# A minibinder for a TOBE domain-containing protein

The target is a TOBE domain-containing protein from Pseudomonadota.

Target sequence: MNRIPGTRKGAVIETAIGPLPAPDGTPAGALTLCLRPEQIGTGKGGWDMGQARIMDAAFFGTHFRCQLAPVAAPELVLIAHLPPNARPEQGSTVCLSADPADLSIFEATR

Starting binder: SERARRLEEALLRAIRRAERRGERGTSDYRTYRDMLEAVRAGYAEALRRYVRYLVKGPEVLREFERIVDQ

Structure prediction before any mutation:
Amino acid sequence: MNRIPGTRKGAVIETAIGPLPAPDGTPAGALTLCLRPEQIGTGKGGWDMGQARIMDAAFFGTHFRCQLAPVAAPELVLIAHLPPNARPEQGSTVCLSADPADLSIFEATR
Amino acid sequence: SERARRLEEALLRAIRRAERRGERGTSDYRTYRDMLEAVRAGYAEALRRYVRYLVKGPEVLREFERIVDQ
């Protein structure tokens, strides 16, 4: 499970890897955005997550499990399942996307 | 920026129109208010990218798309 910090700013959620449209029902204030590895892709999701460098890619038969460091926030390590035809290679960069409707969004209490 | 100012002005027009029509309780009104807050917080370019996800009515969507494409 990927966990991405965010802050609601009206109609958008601000994150270190870019803003996204706030889904209906998103709480105000500080948030944790959660995505499974299979919910991150390279296609046309509604959220442009920006470029990320592939730090590791392991083949699991139906997909590559990739560890990625976003260019805008390298400390924010993401795990994504990318299709074999994307041919992900360690050291290369890819543009990531996700559908905001796939997010599980929680208040960042504390 | 000039695009942010145009978007803010369009949002204010949409808000005032909805208020004149007694539509303060609608989801569209809340959306316009939330978009205005985002513009004032510096996220006009993000809204330009995401207007299709936020605005539901086809005529209003077309109006905002015209503004954000300038």

Every structure and outcome here is a computed prediction, with no measured affinity behind it.

## Binder helix 2 and the target's Gly10–Ala11 loop

Step 1. What follows from changing the binder's glutamate 37 to arginine in helix 2 and leucine 54 to glutamate in helix 3?

Prediction: The pair ranks far worse, so the starting design remains the template, the best design so far. Glu37 rests on target Gly10, and Leu54 on target Ala11 and Pro21, but the variant cannot be placed reliably. Either the charge reversal or the new charge beside nonpolar residues could be responsible.

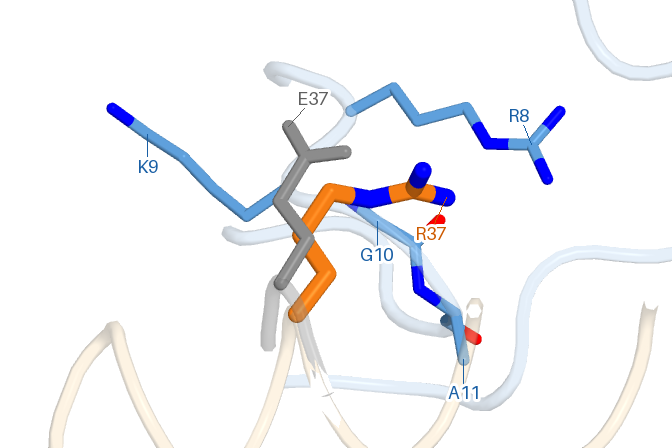
Glutamate 37 to arginine, overlaid on the earlier pose near target Arg8 through Ala11, with the old side chain gray, the new orange and the target blue. Here and below, any dashes link polar atoms that lie close in one sampled model; the discussion ignores those that don't recur across predictions.

Step 2. How does glutamate 37 to glutamine fare?

Prediction: The calculation strongly disfavors it. The neutral amide still meets target Gly10, but binder Ala38 leaves target Val12, and binder Tyr43 loses its hydrogen bond to target Glu14. New packing against target Pro19 and Pro100 apparently does not compensate.

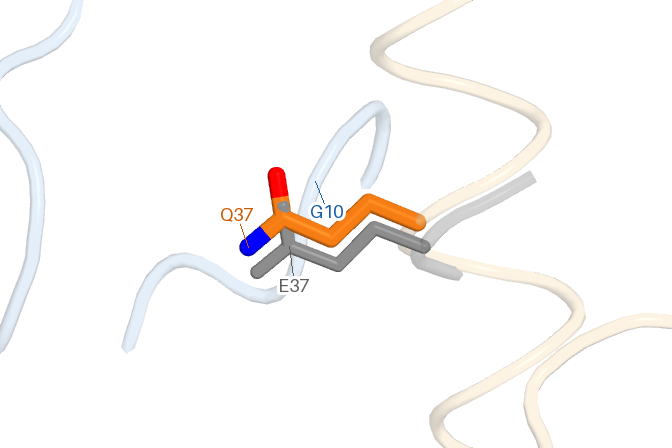
Glutamate 37 to glutamine, beside target Gly10.

Step 3. What about glutamate 37 to aspartate?

Prediction: A much weaker binder is expected. The shorter acid only grazes target Gly10, and binder Ala38 again loses target Val12. Keeping the charge is evidently not enough in this template.

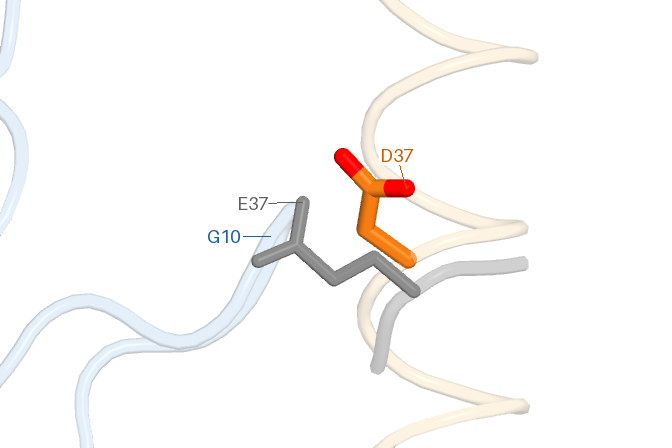
Glutamate 37 to aspartate, beside target Gly10.

Step 4. What comes of alanine 38 to serine in helix 2, with leucine 47 to valine in helix 3?

Prediction: This design ranks better and becomes the template. Where Ala38 packs on target Val12, Ser38 hydrogen-bonds to the target backbone at Lys9 and Ala11. Binder position 47 stays marginal. Binder Ala46 and Tyr50 gain packing on target Val12 and Pro19 respectively, though the hydrogen bond to target Glu14 goes. A small hydroxyl plausibly suits this exposed backbone, but neither change is tested alone.

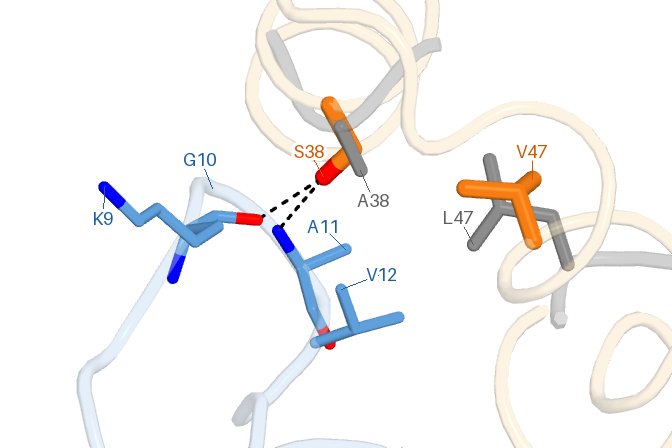
Alanine 38 to serine and leucine 47 to valine, with target Lys9 through Val12.

Step 5. How do aspartate 34 to glutamate, in helix 2, and leucine 54 to lysine fare together?

Prediction: They are heavily disfavored, and no dependable pose emerges. In the template, Asp34 forms a salt bridge with target Arg8 and a backbone hydrogen bond with target Ala11. A longer acid may upset that geometry, or lysine may suit leucine's nonpolar site poorly.

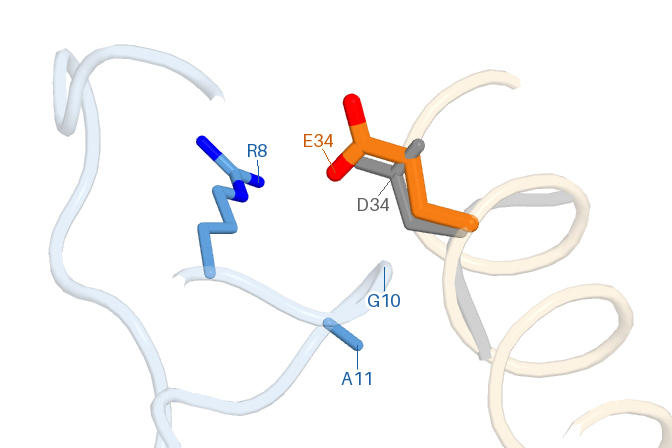
Aspartate 34 to glutamate, overlaid on the earlier pose near target Arg8, Gly10 and Ala11.

## Binder helix 3 and the target strand around Pro19

Step 6. What results from glutamate 37 to aspartate and alanine 41 to glutamate in helix 2, plus arginine 49 to lysine and tyrosine 53 to glutamate in helix 3?

Prediction: The calculation favors the set, and all four changes enter the template. Lys49 packs and forms a salt bridge with target Asp48, whereas the preceding template's Arg49 only brushes target Pro19. Glu53 keeps the tyrosine's contact with target Pro21 but not Pro100. Asp37 eases off target Gly10, and Glu41 just reaches target Lys9. The salt bridge is a plausible contributor, though not isolated. Asp37, costly alone earlier, is tolerated in this setting.

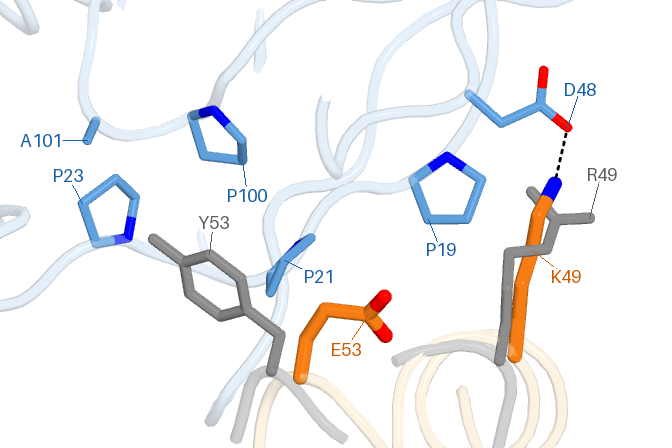
Tyrosine 53 to glutamate and arginine 49 to lysine, with target residues including Pro21, Asp48 and Pro100.

Step 7. What does alanine 46 to valine do in helix 3?

Prediction: It ranks far worse. Both side chains pack on target Val12 and Pro19. Binder Tyr43 gains contact with Val12, but binder Tyr50 loses its packing on Pro19. The branched valine may crowd this spot, and it is also less suited to a helix.

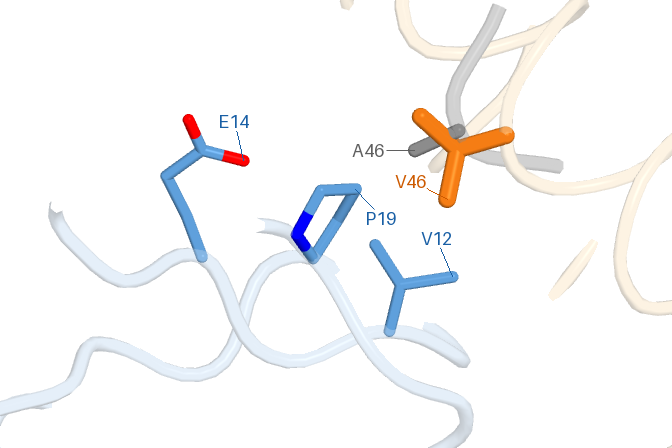
Alanine 46 to valine, with target Val12, Glu14 and Pro19.

Step 8. And tyrosine 50 to tryptophan, a turn further along?

Prediction: Binding is expected to be much weaker, with no reliable placement. Tyr50 hydrogen-bonds to the target backbone at Pro19 and Asp48 while lying against target Pro19, Leu20 and Pro21. Tryptophan is larger and lacks the hydroxyl, so it probably cannot do both jobs.

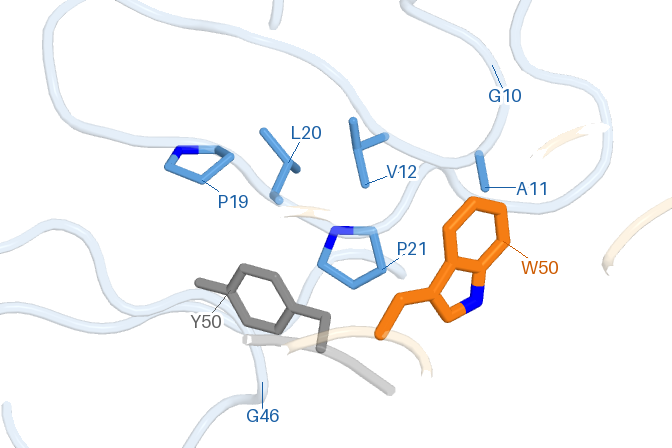
Tyrosine 50 to tryptophan, overlaid on the earlier pose near target Pro19, Leu20 and Pro21.

Step 9. What if aspartate 34 to asparagine, lysine 49 to glutamate, tyrosine 50 to tryptophan and glutamate 53 to aspartate come together?

Prediction: The combination is strongly disfavored and finds no trustworthy pose. It removes the charges that pair with target Arg8 and Asp48 and shortens a side chain resting on target Pro21. Trp50 is already very costly alone, so the others' effects remain unknown.

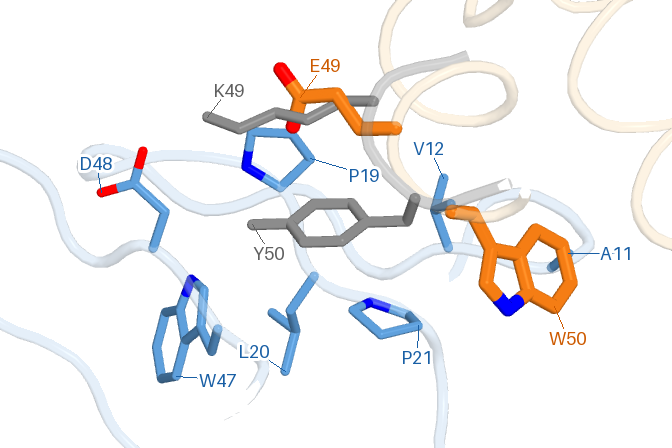
Tyrosine 50 to tryptophan and lysine 49 to glutamate, overlaid on the earlier pose near target Pro19, Pro21 and Asp48.

Step 10. Where do glutamate 41 to aspartate and alanine 46 to glycine leave the design?

Prediction: It ranks far below the template. Position 41 loses its faint touch on target Lys9, and Gly46 hardly reaches target Val12 and Pro19, where alanine packs. The missing methyl group, or glycine's flexibility, may matter, although the two changes are not separated.

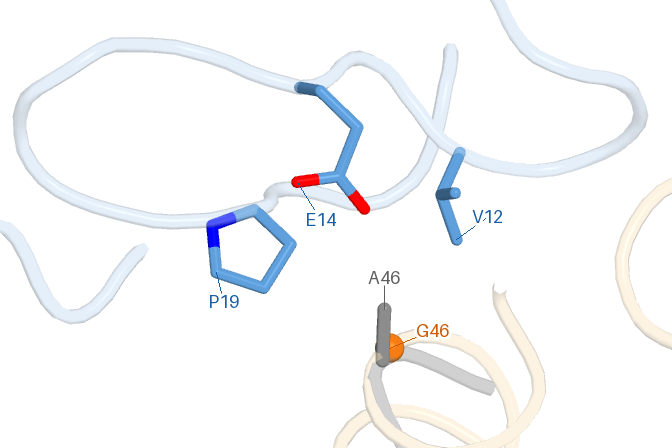
Alanine 46 to glycine, with target Val12, Glu14 and Pro19.

Step 11. How does tyrosine 43 to alanine, in helix 3, fare?

Prediction: A stronger binder is expected, and it becomes the template. Alanine packs on target Lys9 and Glu14 as tyrosine does, and binder Glu41 now settles against Lys9. However, binder Asp34, Met35 and Leu54 lose packing on target Gly10, Ala11 and Pro21 respectively. The ring appears dispensable, but the contacts do not clearly explain the gain.

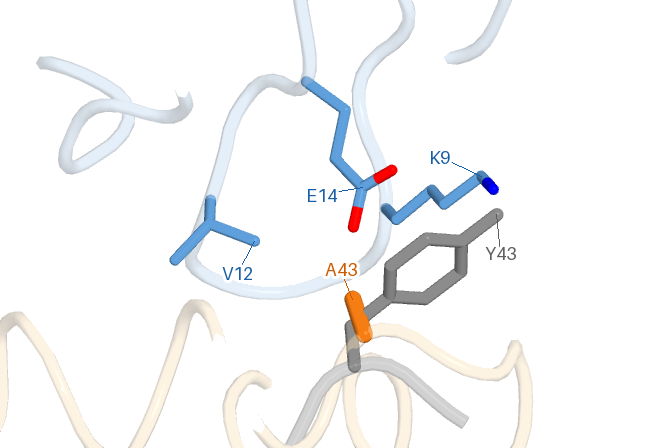
Tyrosine 43 to alanine, with target Lys9, Val12 and Glu14.

## Both helices, from target Arg8 to Asp48

Step 12. What follows from aspartate 37 to leucine with alanine 46 to methionine?

Prediction: The calculation strongly disfavors them. Leu37 packs on target Gly10, which aspartate only grazes, and Met46 adds target Glu14 to alanine's contacts. Other packing appears too, but binder Glu41 and Ala43 lose target Lys9, and Ala43 also loses Glu14. The added bulk may push these neighbors away.

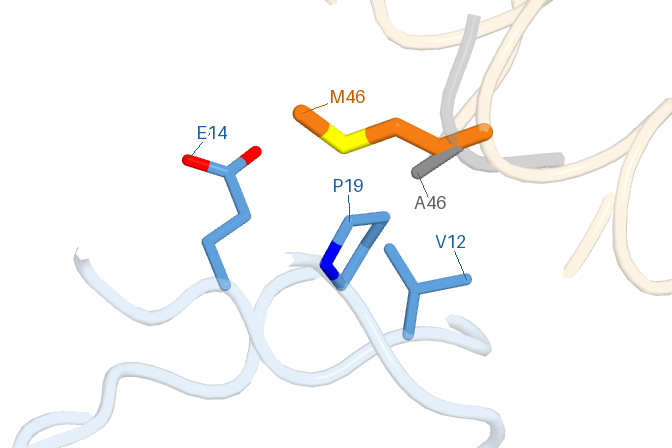
Alanine 46 to methionine, with target Val12, Glu14 and Pro19.

Step 13. What about aspartate 37 to glutamate and lysine 49 to arginine, which restore starting residues?

Prediction: The result ranks far worse. The binder shifts on the target, and neither new residue holds a steady contact. The salt bridge to target Asp48 disappears, along with some packing on target Lys9 and Glu14. Even changes that preserve charge can alter the modelled pose.

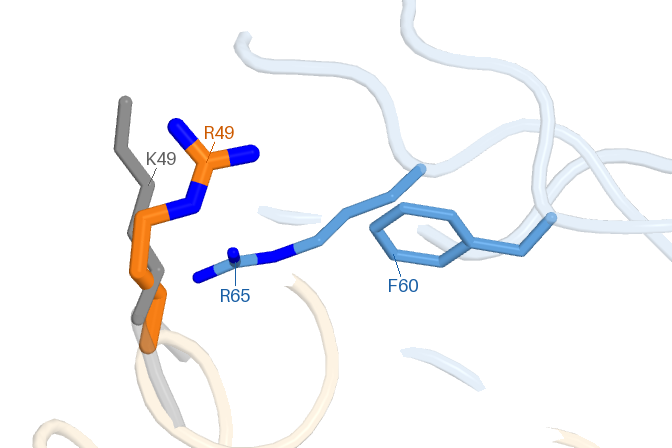
Lysine 49 to arginine, with the old binder overlaid on the new pose near target Phe60 and Arg65.

Step 14. What does serine 38 to phenylalanine do?

Prediction: Much weaker binding is expected, and the pose becomes uncertain. Phenylalanine cannot reproduce serine's hydrogen bonds to the target backbone at Lys9 and Ala11, and its ring probably lacks room so close to the loop.

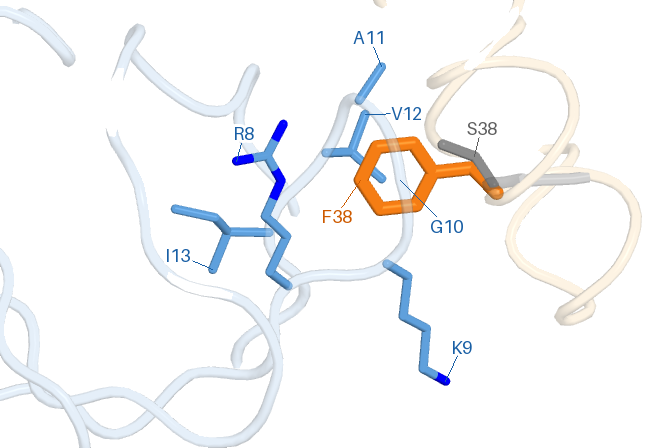
Serine 38 to phenylalanine, overlaid on the earlier pose near target Arg8 through Ile13.

Step 15. How do aspartate 34 to asparagine, aspartate 37 to asparagine, glutamate 41 to alanine and tyrosine 50 to glutamine fare together?

Prediction: They rank far worse, with no convincing placement. Helix 2 loses acids facing the target's Arg8–Gly10 stretch, and helix 3 loses the ring covering target Pro19 through Pro21. Either loss could account for the result.

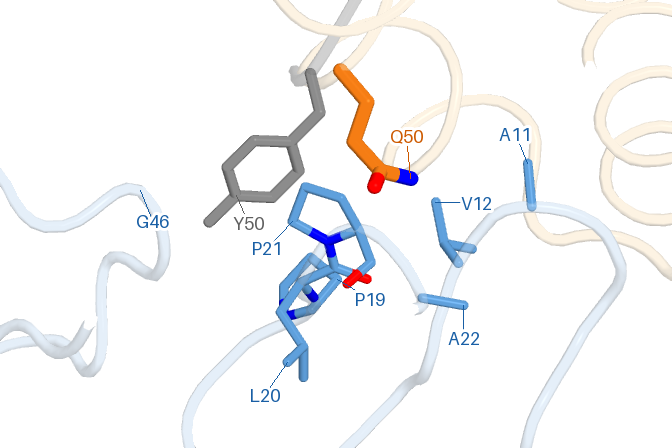
Tyrosine 50 to glutamine, overlaid on the earlier pose near target Pro19, Leu20 and Pro21.

Step 16. What comes of aspartate 34 to tryptophan with lysine 49 to tyrosine?

Prediction: This pair is heavily disfavored and cannot be positioned with confidence. Neutral aromatic rings replace the binder's salt-bridge partners for target Arg8 and Asp48, suggesting that bulk is no substitute for complementary charge at one or both sites.

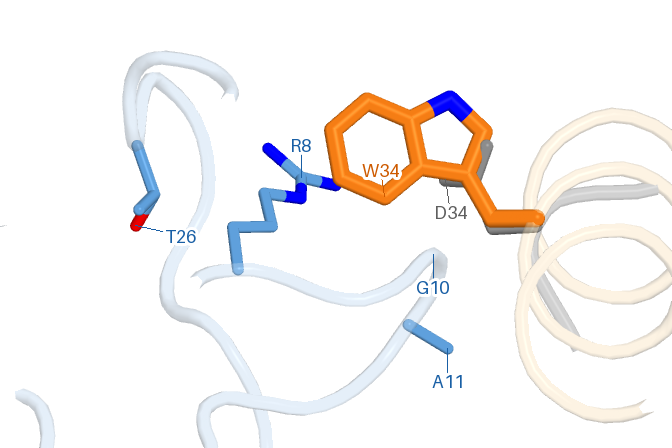
Aspartate 34 to tryptophan, overlaid on the earlier pose near target Arg8, Gly10, Ala11 and Thr26.

Step 17. And glutamate 41 to isoleucine with lysine 49 to serine?

Prediction: The variant is expected to bind much more weakly. Ile41 still packs on target Lys9, but without an opposing charge, and Ser49 loses target Asp48. Binder Ala43 leaves target Lys9 and Glu14, while packing returns on target Gly10, Ala11 and Pro21. Lost charge pairing may outweigh those gains.

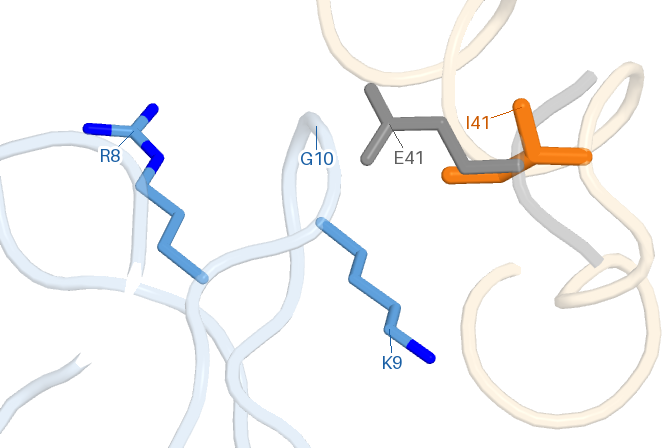
Glutamate 41 to isoleucine, with target Arg8, Lys9 and Gly10.

Step 18. What results from alanine 46 to arginine with tyrosine 50 to methionine?

Prediction: The design ranks far worse and has no reliable pose. A long, charged side chain replaces the methyl against target Val12 and Pro19, while methionine offers neither tyrosine's ring nor its hydroxyl. Both changes plausibly hurt.

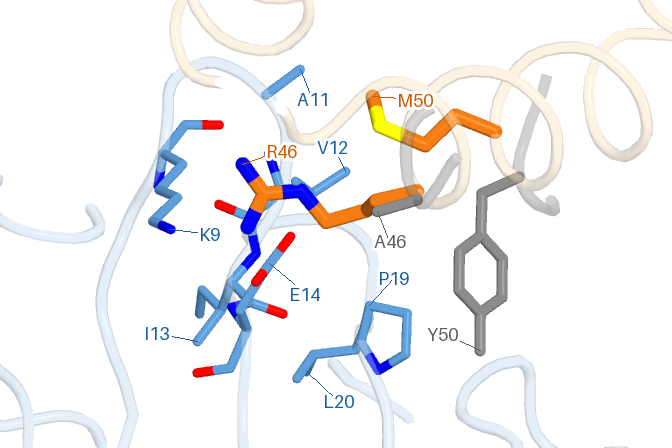
Tyrosine 50 to methionine and alanine 46 to arginine, overlaid on the earlier pose near target Val12, Glu14 and Pro19.

## The whole interface

The best design is the template from step 11, which also carries the changes from steps 4 and 6. It ranks far better than the start, and its interface is predicted with confidence.

Final binder: SERARRLEEALLRAIRRAERRGERGTSDYRTYRDMLDSVREGAAEAVRKYVRELVKGPEVLREFERIVDQ

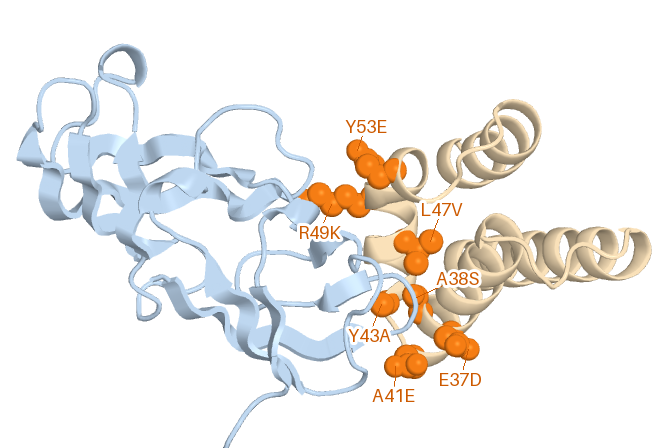
The final complex, with the target pale blue, the binder pale orange and side chains that differ from the start as orange spheres.

On binder helix 2, the predictions favor polar residues: Asp34 pairing with target Arg8, a small Ser38 hydrogen-bonding to the target backbone at Lys9 and Ala11, and Glu41 against target Lys9. On helix 3, they favor Tyr50 for packing and hydrogen bonding around target Pro19, Lys49 opposite target Asp48, and nonpolar Leu54 on target Ala11. Alanine suits binder position 43, beside target Lys9 and Glu14, and position 46, against target Val12 and Pro19. The evidence for binder positions 34, 41, 49 and 54 comes only from combined changes and is less certain.

The calculation disfavors a bulky ring at binder position 38, every tested design that replaces Asp34, Ala46, Tyr50 or Leu54, and those that give up Lys49. Binder position 37 calls for care despite its light contact, since even conservative changes there can be costly, depending on the rest of the design.